The target is crossover junction endodeoxyribonuclease RuvC from Anaplasmataceae.

Target sequence: MNVIGLDPGLNHTGWGILSIEKDIKLIGNGVIKTNNKETPGQRLNKIHKELINILNSYQINSASMEEVFINKNPRSSISLCYARGVLLLTLNAMNIQVFEYSSNYVKKSITGNGHAKKEQVHFMVEKILNVEFKGTYDISDAIAVALCHAYSKNNF

Starting nanobody, numbered sequentially along the chain: ELQLVESGGGLVQAGGSLTVSCAASGDISGIPASGWSRQAPGKERELVAEIFIIGLTNYADTVKGRFTISRDNAKNTLYLQMNSLKPEDTAMYYCAAFTPEGDPAYEHWGQGTQVTVSG

Computed backbone of the complex, before any changes:
């Protein structure tokens, strides 16, 4: 059984795929990047196309994301919702059910602290999967929600 | 500060079984990762088993199928059940934990318990 975790973002959308058998294995990960010089429609279409390619490359049974968090910066909240909308549309079009988890729940599941810093989440994801990621936290945030989702389903 | 105290080590014959315990001074239910390492004379400390807050366990290849890590949150105790013991399992066994506070690289270690496998 394969699950995908997604960290939505108009500039960077992180993704990670876990194979869940007796062992949990990271079988794919990456970042979908867009250019802020492109129109919003062009950027969203790129996210859509790239996600389709990823979903066709793996046999995905379910998807996971963090619940939307409305912050004090309305523009960043709006662009996050654009990216989320495209991810939801794409996943539904491919008959993949999406499960959402609060940021605090994901953090507490991974680190024991619902207010953990991104560095703590990143460290724990790397330790749990025995891997090393370079670059931004987009990949480790995506995998964190996938891990949270995987273990919420392993209890039947 | 979290304190860890190992116990249950001793002398056992090859093929035998032994359980070592690690008592924590505080609540372990929120500890993101904990585990057991061992150090044989003249060798470097090596990871034996670990258990994560999410429930995933990981084992060194040399002990897979023979050793089982578990924890009892009600007793604040981490266990290592060792079956089918071999002379090469002889080592000082150390309990370790990471905490969720502050620095994610912060580790707590116990003083160790000696396991000796004869025969």
């Amino acid at each position: 059984m394969n699950v995908i975790g997604l960290d939505p973002g108009l500039n960077h959308t992180g993704w990670g795929i876990l194979s869940i058998e007796k062992d949990i294995k990271l079988i794919g990960n990456g970042v979908i990047k867009t250019n802020n010089k492109e129109t919003p429609g062009q950027r969203l279409n790129k996210i859509h196309k790239e996600l389709i390619n990823i979903l066709n490359s793996y046999q995905i049974n379910s998807a996971s994301m963090e619940e939307v968090f409305i912050n004090k910066n309305p523009r960043s909240s709006i662009s996050l919702c654009y990216a989320r909308g495209v991810l939801l549309l794409t996943l539904n079009a491919m008959n993949i059910q999406v499960f959402e988890y609060s940021s605090n729940y994901v953090k507490k599941s991974i680190t024991g602290n619902g207010h953990a810093k991104k560095e703590q989440v990143h460290f724990m994801v790397e330790k749990i999967l025995n891997v090393e990621f370079k670059g931004t936290y987009d990949i480790s945030d995506a995998i964190a929600v996938a891990l949270c989702h995987a273990y919420s389903k392993n209890n039947f | 500060e979290l304190q860890l105290v190992e116990s249950g080590g001793g002398l056992v014959q090859a093929g035998g079984s032994l359980t070592v315990s690690c008592a924590a001074s505080g609540d372990i239910s929120g500890i993101p990762a904990s585990g057991w390492s061992r150090q044989a004379p003249g060798k470097e400390r090596e990871l034996v088993a670990e258990i994560f807050i999410i429930g995933l366990t990981n084992y060194a290849d040399t002990v897979k199928g023979r050793f089982t890590i578990s924890r009892d949150n009600a007793k604040n105790t981490l266990y290592l059940q060792m079956n089918s013991l071999k002379p090469e399992d002889t080592a000082m066994y150390y309990c370790a934990a990471f905490t969720p506070e502050g620095d994610p690289a912060y580790e707590h270690w116990g003083q160790g318990t000696q396991v000796t496998v004869s025969g």

All structures and binding effects described here are computed, and would need to be confirmed by experiment.

## Mutant 1: G30N + P100L

G30N + P100L gives a large predicted gain over the starting design. In CDR3, L100 keeps the proline's backbone hydrogen bond to target Q120 and adds packing against T111, Q120, F123 and M124. In CDR1, where glycine only brushed the target, N30 hydrogen-bonds to target K108. Both the extra nonpolar burial and the new polar bond could help, and both mutations are carried forward.

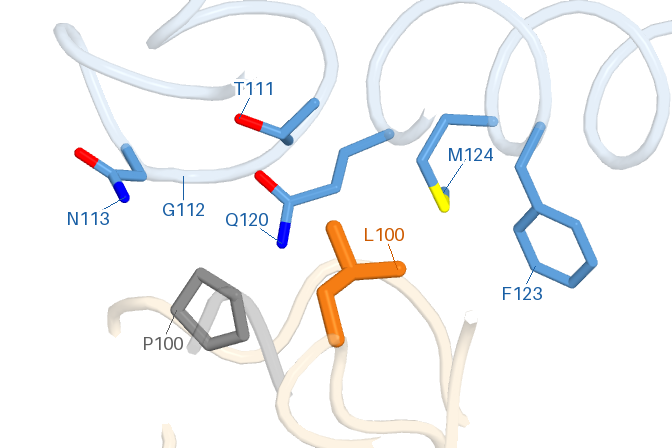
P100L, with the old side chain in gray, the new one in orange, and target residues including T111, Q120, F123 and M124 in blue. These views use one predicted model apiece and draw its polar contacts as dashes; the text goes by what most predictions agree on, which may be fewer bonds.

## Mutant 2: N58K + A105F

Adding N58K + A105F is predicted to be helpful. Binder A105 reached only target F123, whereas the phenylalanine ring also covers Q120 and M124. Binder K58 hydrogen-bonds to the target backbone at K127 and I128.

Nearby, binder E50 picks up a salt bridge to target K127, and binder L100 loses its contacts with target F123 and M124. The ring may be taking over that hydrophobic patch. This becomes the best design so far.

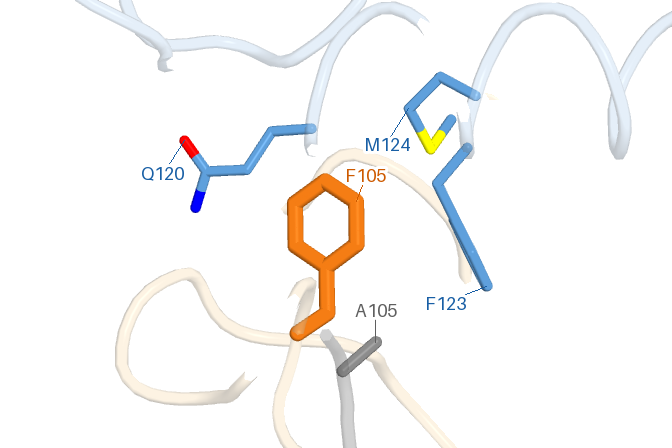
A105F beside target Q120, F123 and M124.

## Mutant 3: P32W + F105Y

P32W + F105Y brings a large predicted loss and is discarded. The mutant cannot be placed reliably on the target, so only the old contacts offer clues. Binder P32 sat against target T111 and M124, where tryptophan may not fit. Tyrosine at binder position 105 would add a hydroxyl near a largely nonpolar patch.

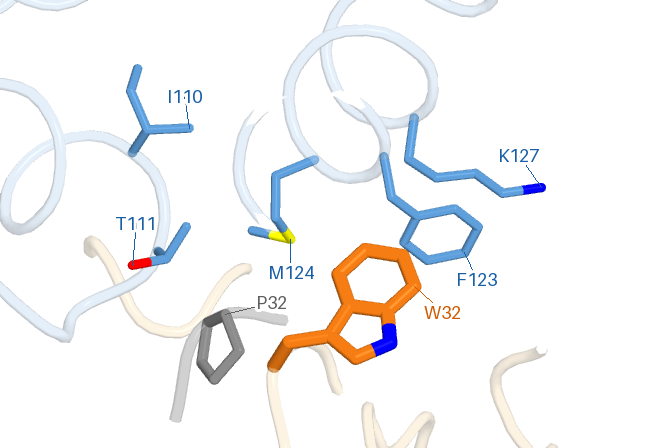
P32W with target T111, M124 and K127.

## Mutant 4: T57I + F98L + P104E

The combination T57I + F98L + P104E yields a predicted gain. Binder L98 still rests on target K127 but gives up F123, and binder E104 loses most of the proline's contact with target Q120. Binder position 57 makes no lasting contact either way.

The benefit may be indirect. Binder D103 gains a salt bridge to target K117 and a backbone hydrogen bond to Q120, as binder L100 loses its own bond to that glutamine. This suggests that CDR3 settles differently. All three mutations join the best design so far.

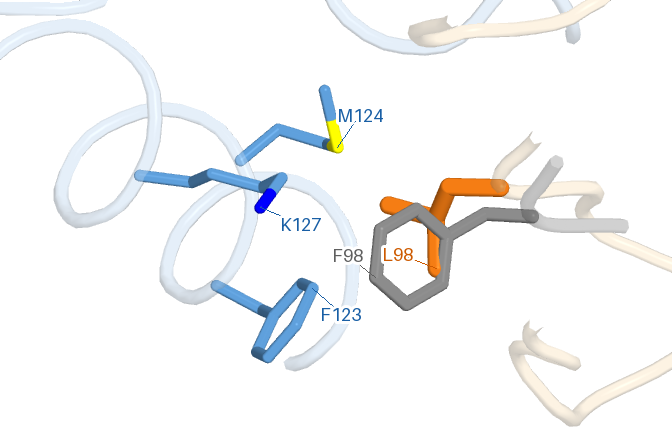
F98L next to target F123, M124 and K127.

## Mutant 5: I53L + I54K

I53L + I54K is predicted to be harmful. In CDR2, I54 lay against target S109, L147 and Y151, and lysine loses the L147 contact. Binder L53 packs more closely on target I110 and T111, but a charge in the isoleucine's mostly hydrophobic site plausibly costs more than that returns. Neither mutation is kept.

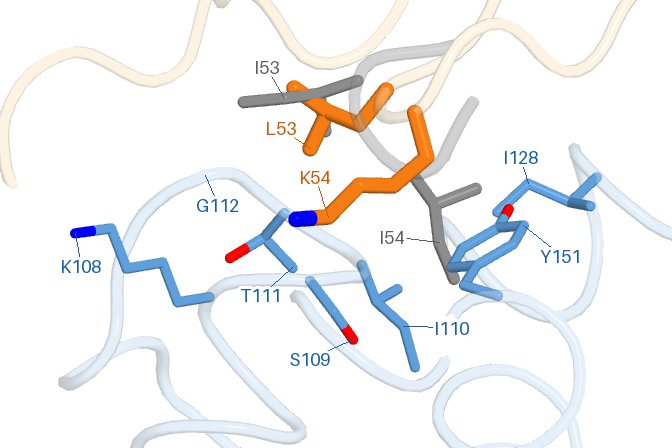
I53L + I54K among target S109, I110, T111 and Y151.

## Mutant 6: N30S + L56D

A predicted loss follows from N30S + L56D, and the pair is dropped. Binder position 30 by now only grazes the target, with either side chain. Binder D56 keeps the leucine's contacts with target I128 and Y151 and even hydrogen-bonds to the tyrosine. One hydrogen bond, however, may not repay the cost of stripping water from a carboxylate.

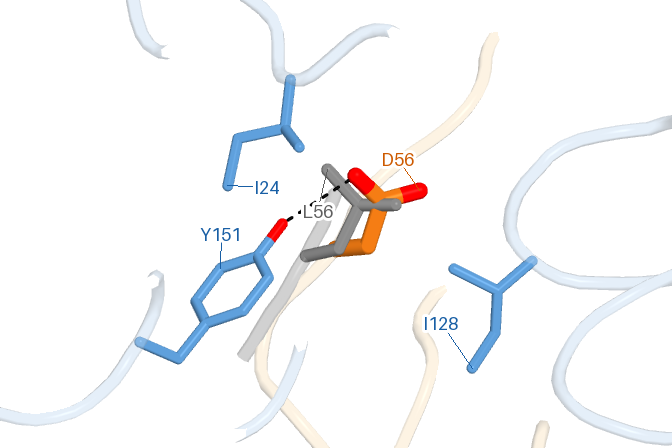
L56D near target I24, I128 and Y151.

## Mutant 7: P32T + L56I + L100A

P32T + L56I + L100A is predicted to be very harmful, and no dependable complex emerges. All three original residues touched the target: the proline at T111 and M124, the CDR2 leucine at I128 and Y151, and the CDR3 leucine at Q120. Reshaping contacts in all three loops at once may be too disruptive, though the individual costs cannot be separated.

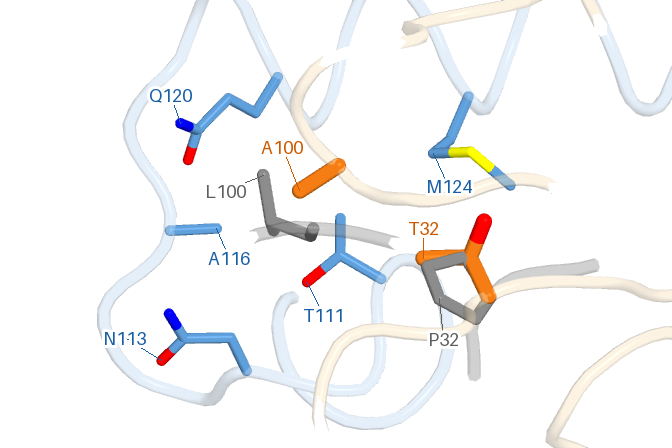
P32T + L100A laid onto the earlier design's pose, with target T111, Q120 and M124.

## Mutant 8: I54R + G55S

With I54R + G55S, the predicted loss is large. Binder R54 retains target Y151 but loses S109 and L147, while binder S55 only skims target F156. New contacts elsewhere, including a salt bridge from binder K58 to target D23, do not compensate. A long, charged side chain again seems a poor substitute for the isoleucine, and replacing glycine may also strain the loop.

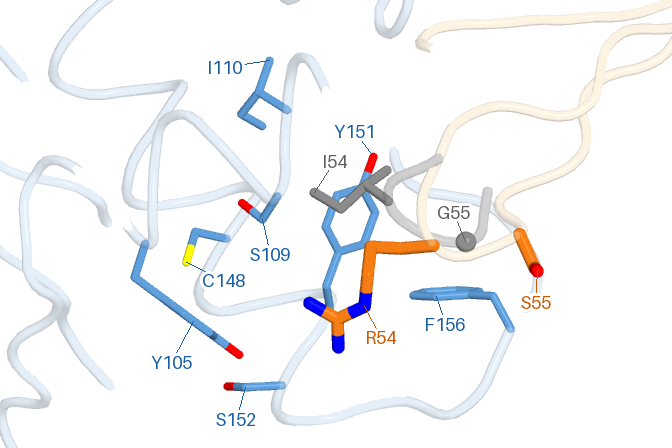
I54R + G55S with target S109, Y151 and F156.

## Mutant 9: N30L + I54S

N30L + I54S produces a large predicted loss. Binder L30 finds no stable partner, and binder S54 reaches target Y151 but not S109 or L147. Serine is small and neutral, so charge alone is unlikely to explain the pattern at this position. The site appears to need nonpolar bulk.

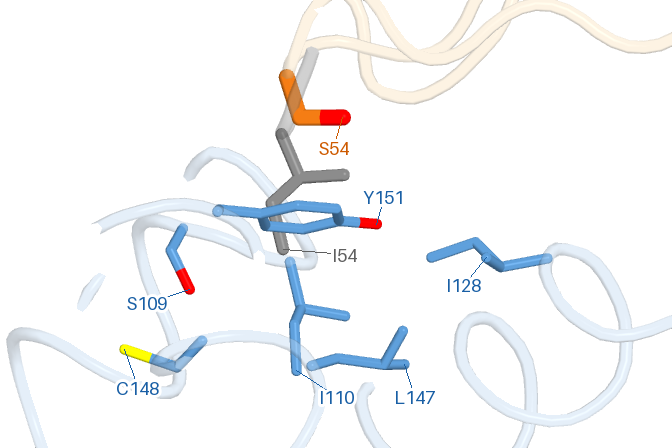
I54S facing target S109, L147 and Y151.

## Mutant 10: N30D + F52E + L56F

Together, N30D + F52E + L56F are predicted to be strongly harmful, leaving the binding position uncertain. Binder F52 spanned target M124, K127 and I128. Glutamate might pair with the lysine, but would cover its two hydrophobic neighbours poorly. That is a plausible cause, although the other two mutations may contribute.

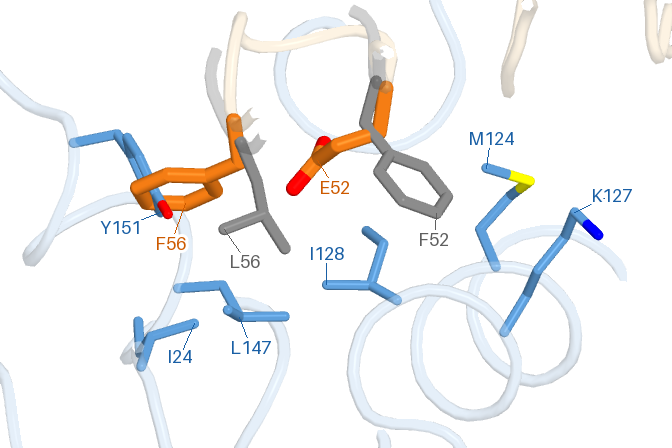
F52E + L56F overlaid on the earlier design's pose, near target M124, K127, I128 and Y151.

## Mutant 11: I53Q + L100N

For I53Q + L100N, the result is a large predicted loss, with no trustworthy model of the complex. Binder I53 had only glancing contact with target residues 109 to 112, and binder L100 leaned on target Q120. These modest contacts do not readily explain so large an effect. Perhaps the two nonpolar side chains also support the shape of their loops.

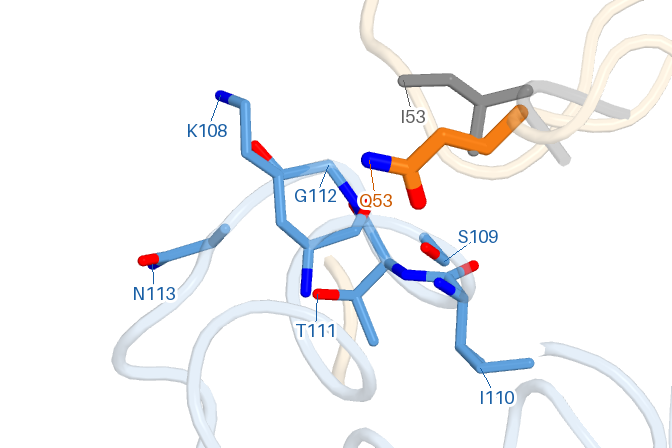
I53Q placed on the earlier design's pose, alongside target S109, I110, T111 and G112.

## Mutant 12: P32W + I54H

P32W + I54H is predicted to be very harmful, and the mutant has no reliable bound structure. Tryptophan may crowd target T111 and M124, while histidine puts a flat, polar ring where isoleucine met target L147 and Y151. Either could be responsible.

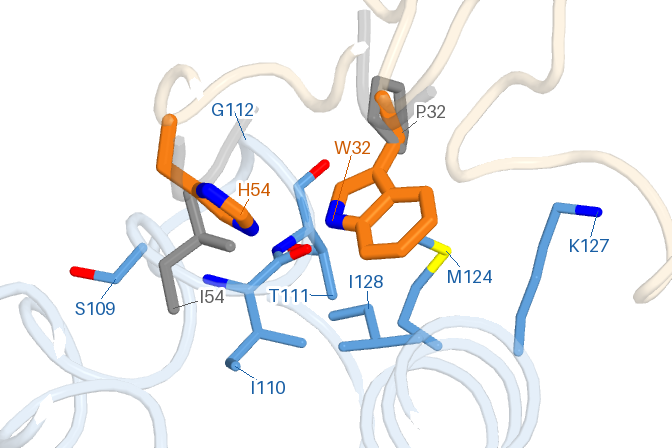
P32W + I54H on the earlier design's pose, with target S109, T111 and M124.

## Mutant 13: P32L + A33W + F52D

A large predicted loss accompanies P32L + A33W + F52D, again without a credible placement. All three binder positions lay close to target M124. The mutations add bulk at two of them and replace an aromatic ring with a short acid at the third, so crowding and lost hydrophobic cover are both possible.

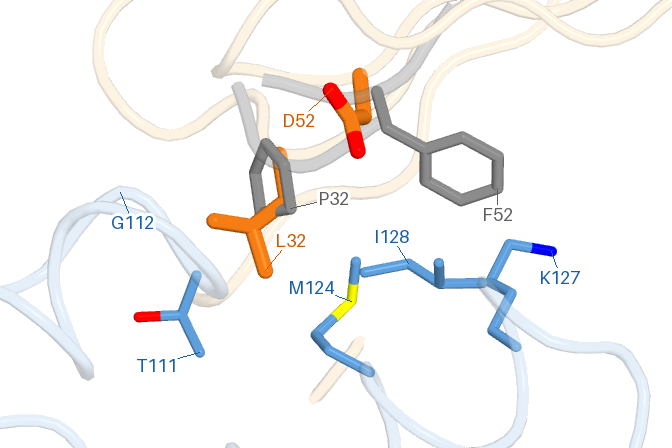
P32L + F52D superimposed on the earlier design's pose, around target T111, M124, K127 and I128.

## Mutant 14: P32V + I53L

P32V + I53L leads to a large predicted loss, which the contacts do little to explain. Binder V32 still meets target T111 and M124, and binder L53 stays peripheral. The backbone hydrogen bond to target Q120 merely moves from binder D103 to G102.

Every mutant that replaces P32 fares badly, hinting that proline's restraint on the backbone matters, though it is never changed alone.

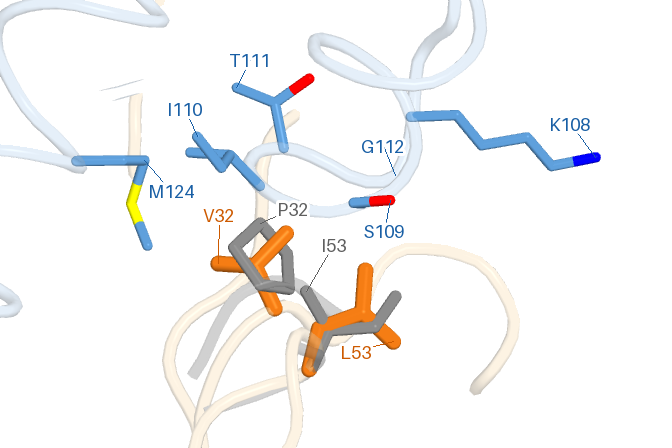
P32V + I53L beside target S109, T111 and M124.

## Mutant 15: N30G + E104P

N30G + E104P is predicted to be harmless, about level with the best design so far. Both mutations restore starting residues at the edge of the interface. Binder D103 loses its bonds to target K117 and Q120, and binder F105 loses target M124, while binder L98 and L100 gain packing. These shifts may offset one another. Neither N30 nor E104 looks essential, but with no advantage the pair is not adopted.

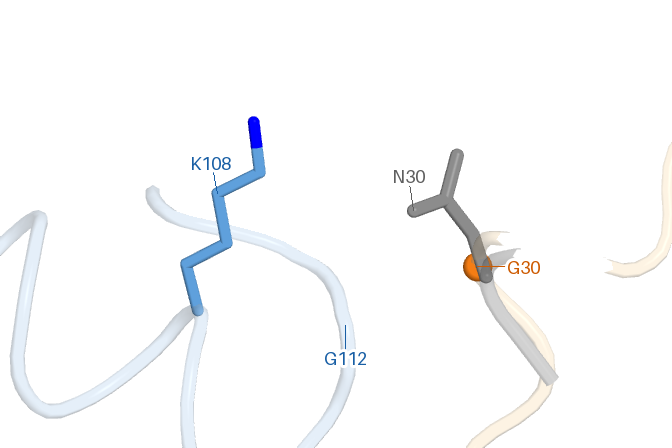
N30G near target K108 and G112.

## What the target favors

The best design overall is mutant 4, which carries G30N + T57I + N58K + F98L + P100L + P104E + A105F. It shows a large predicted gain over the start, and its interface is modelled with confidence.

Final sequence: ELQLVESGGGLVQAGGSLTVSCAASGDISNIPASGWSRQAPGKERELVAEIFIIGLIKYADTVKGRFTISRDNAKNTLYLQMNSLKPEDTAMYYCAALTLEGDEFYEHWGQGTQVTVSG

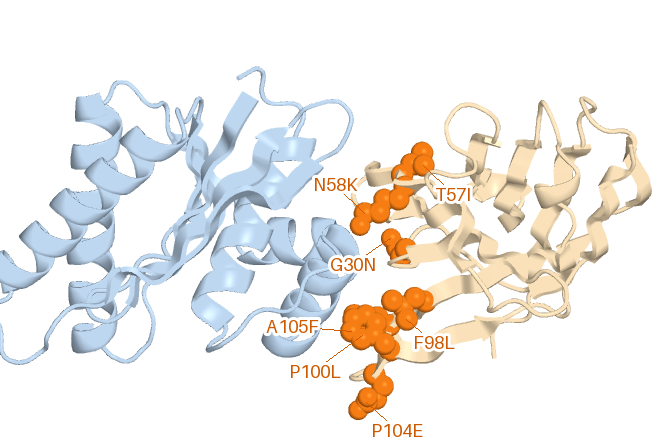
The whole final complex, with the target in pale blue, the binder in pale orange and side chains that differ from the start as orange spheres.

The predictions favor nonpolar cover of the target's helices, though the role of each position is inferred from mutations made in groups. In CDR2, that means aromatic F52 on target M124, K127 and I128, aliphatic I54 on target S109, L147 and Y151, and aliphatic L56 on target I128 and Y151. CDR1 supplies compact, rigid P32 against target T111 and M124. CDR3 lays the ring of F105 across target Q120, F123 and M124, supported by its leucines at 98 and 100.

The favored charges have specific partners: binder E50 with target K127, binder D103 with target K117, and binder K58 with the backbone of target I128. The predictions argue against replacing binder P32, putting acids at binder positions 52 or 56, or making position 54 polar or charged. They also favor keeping binder positions 53 and 100 nonpolar.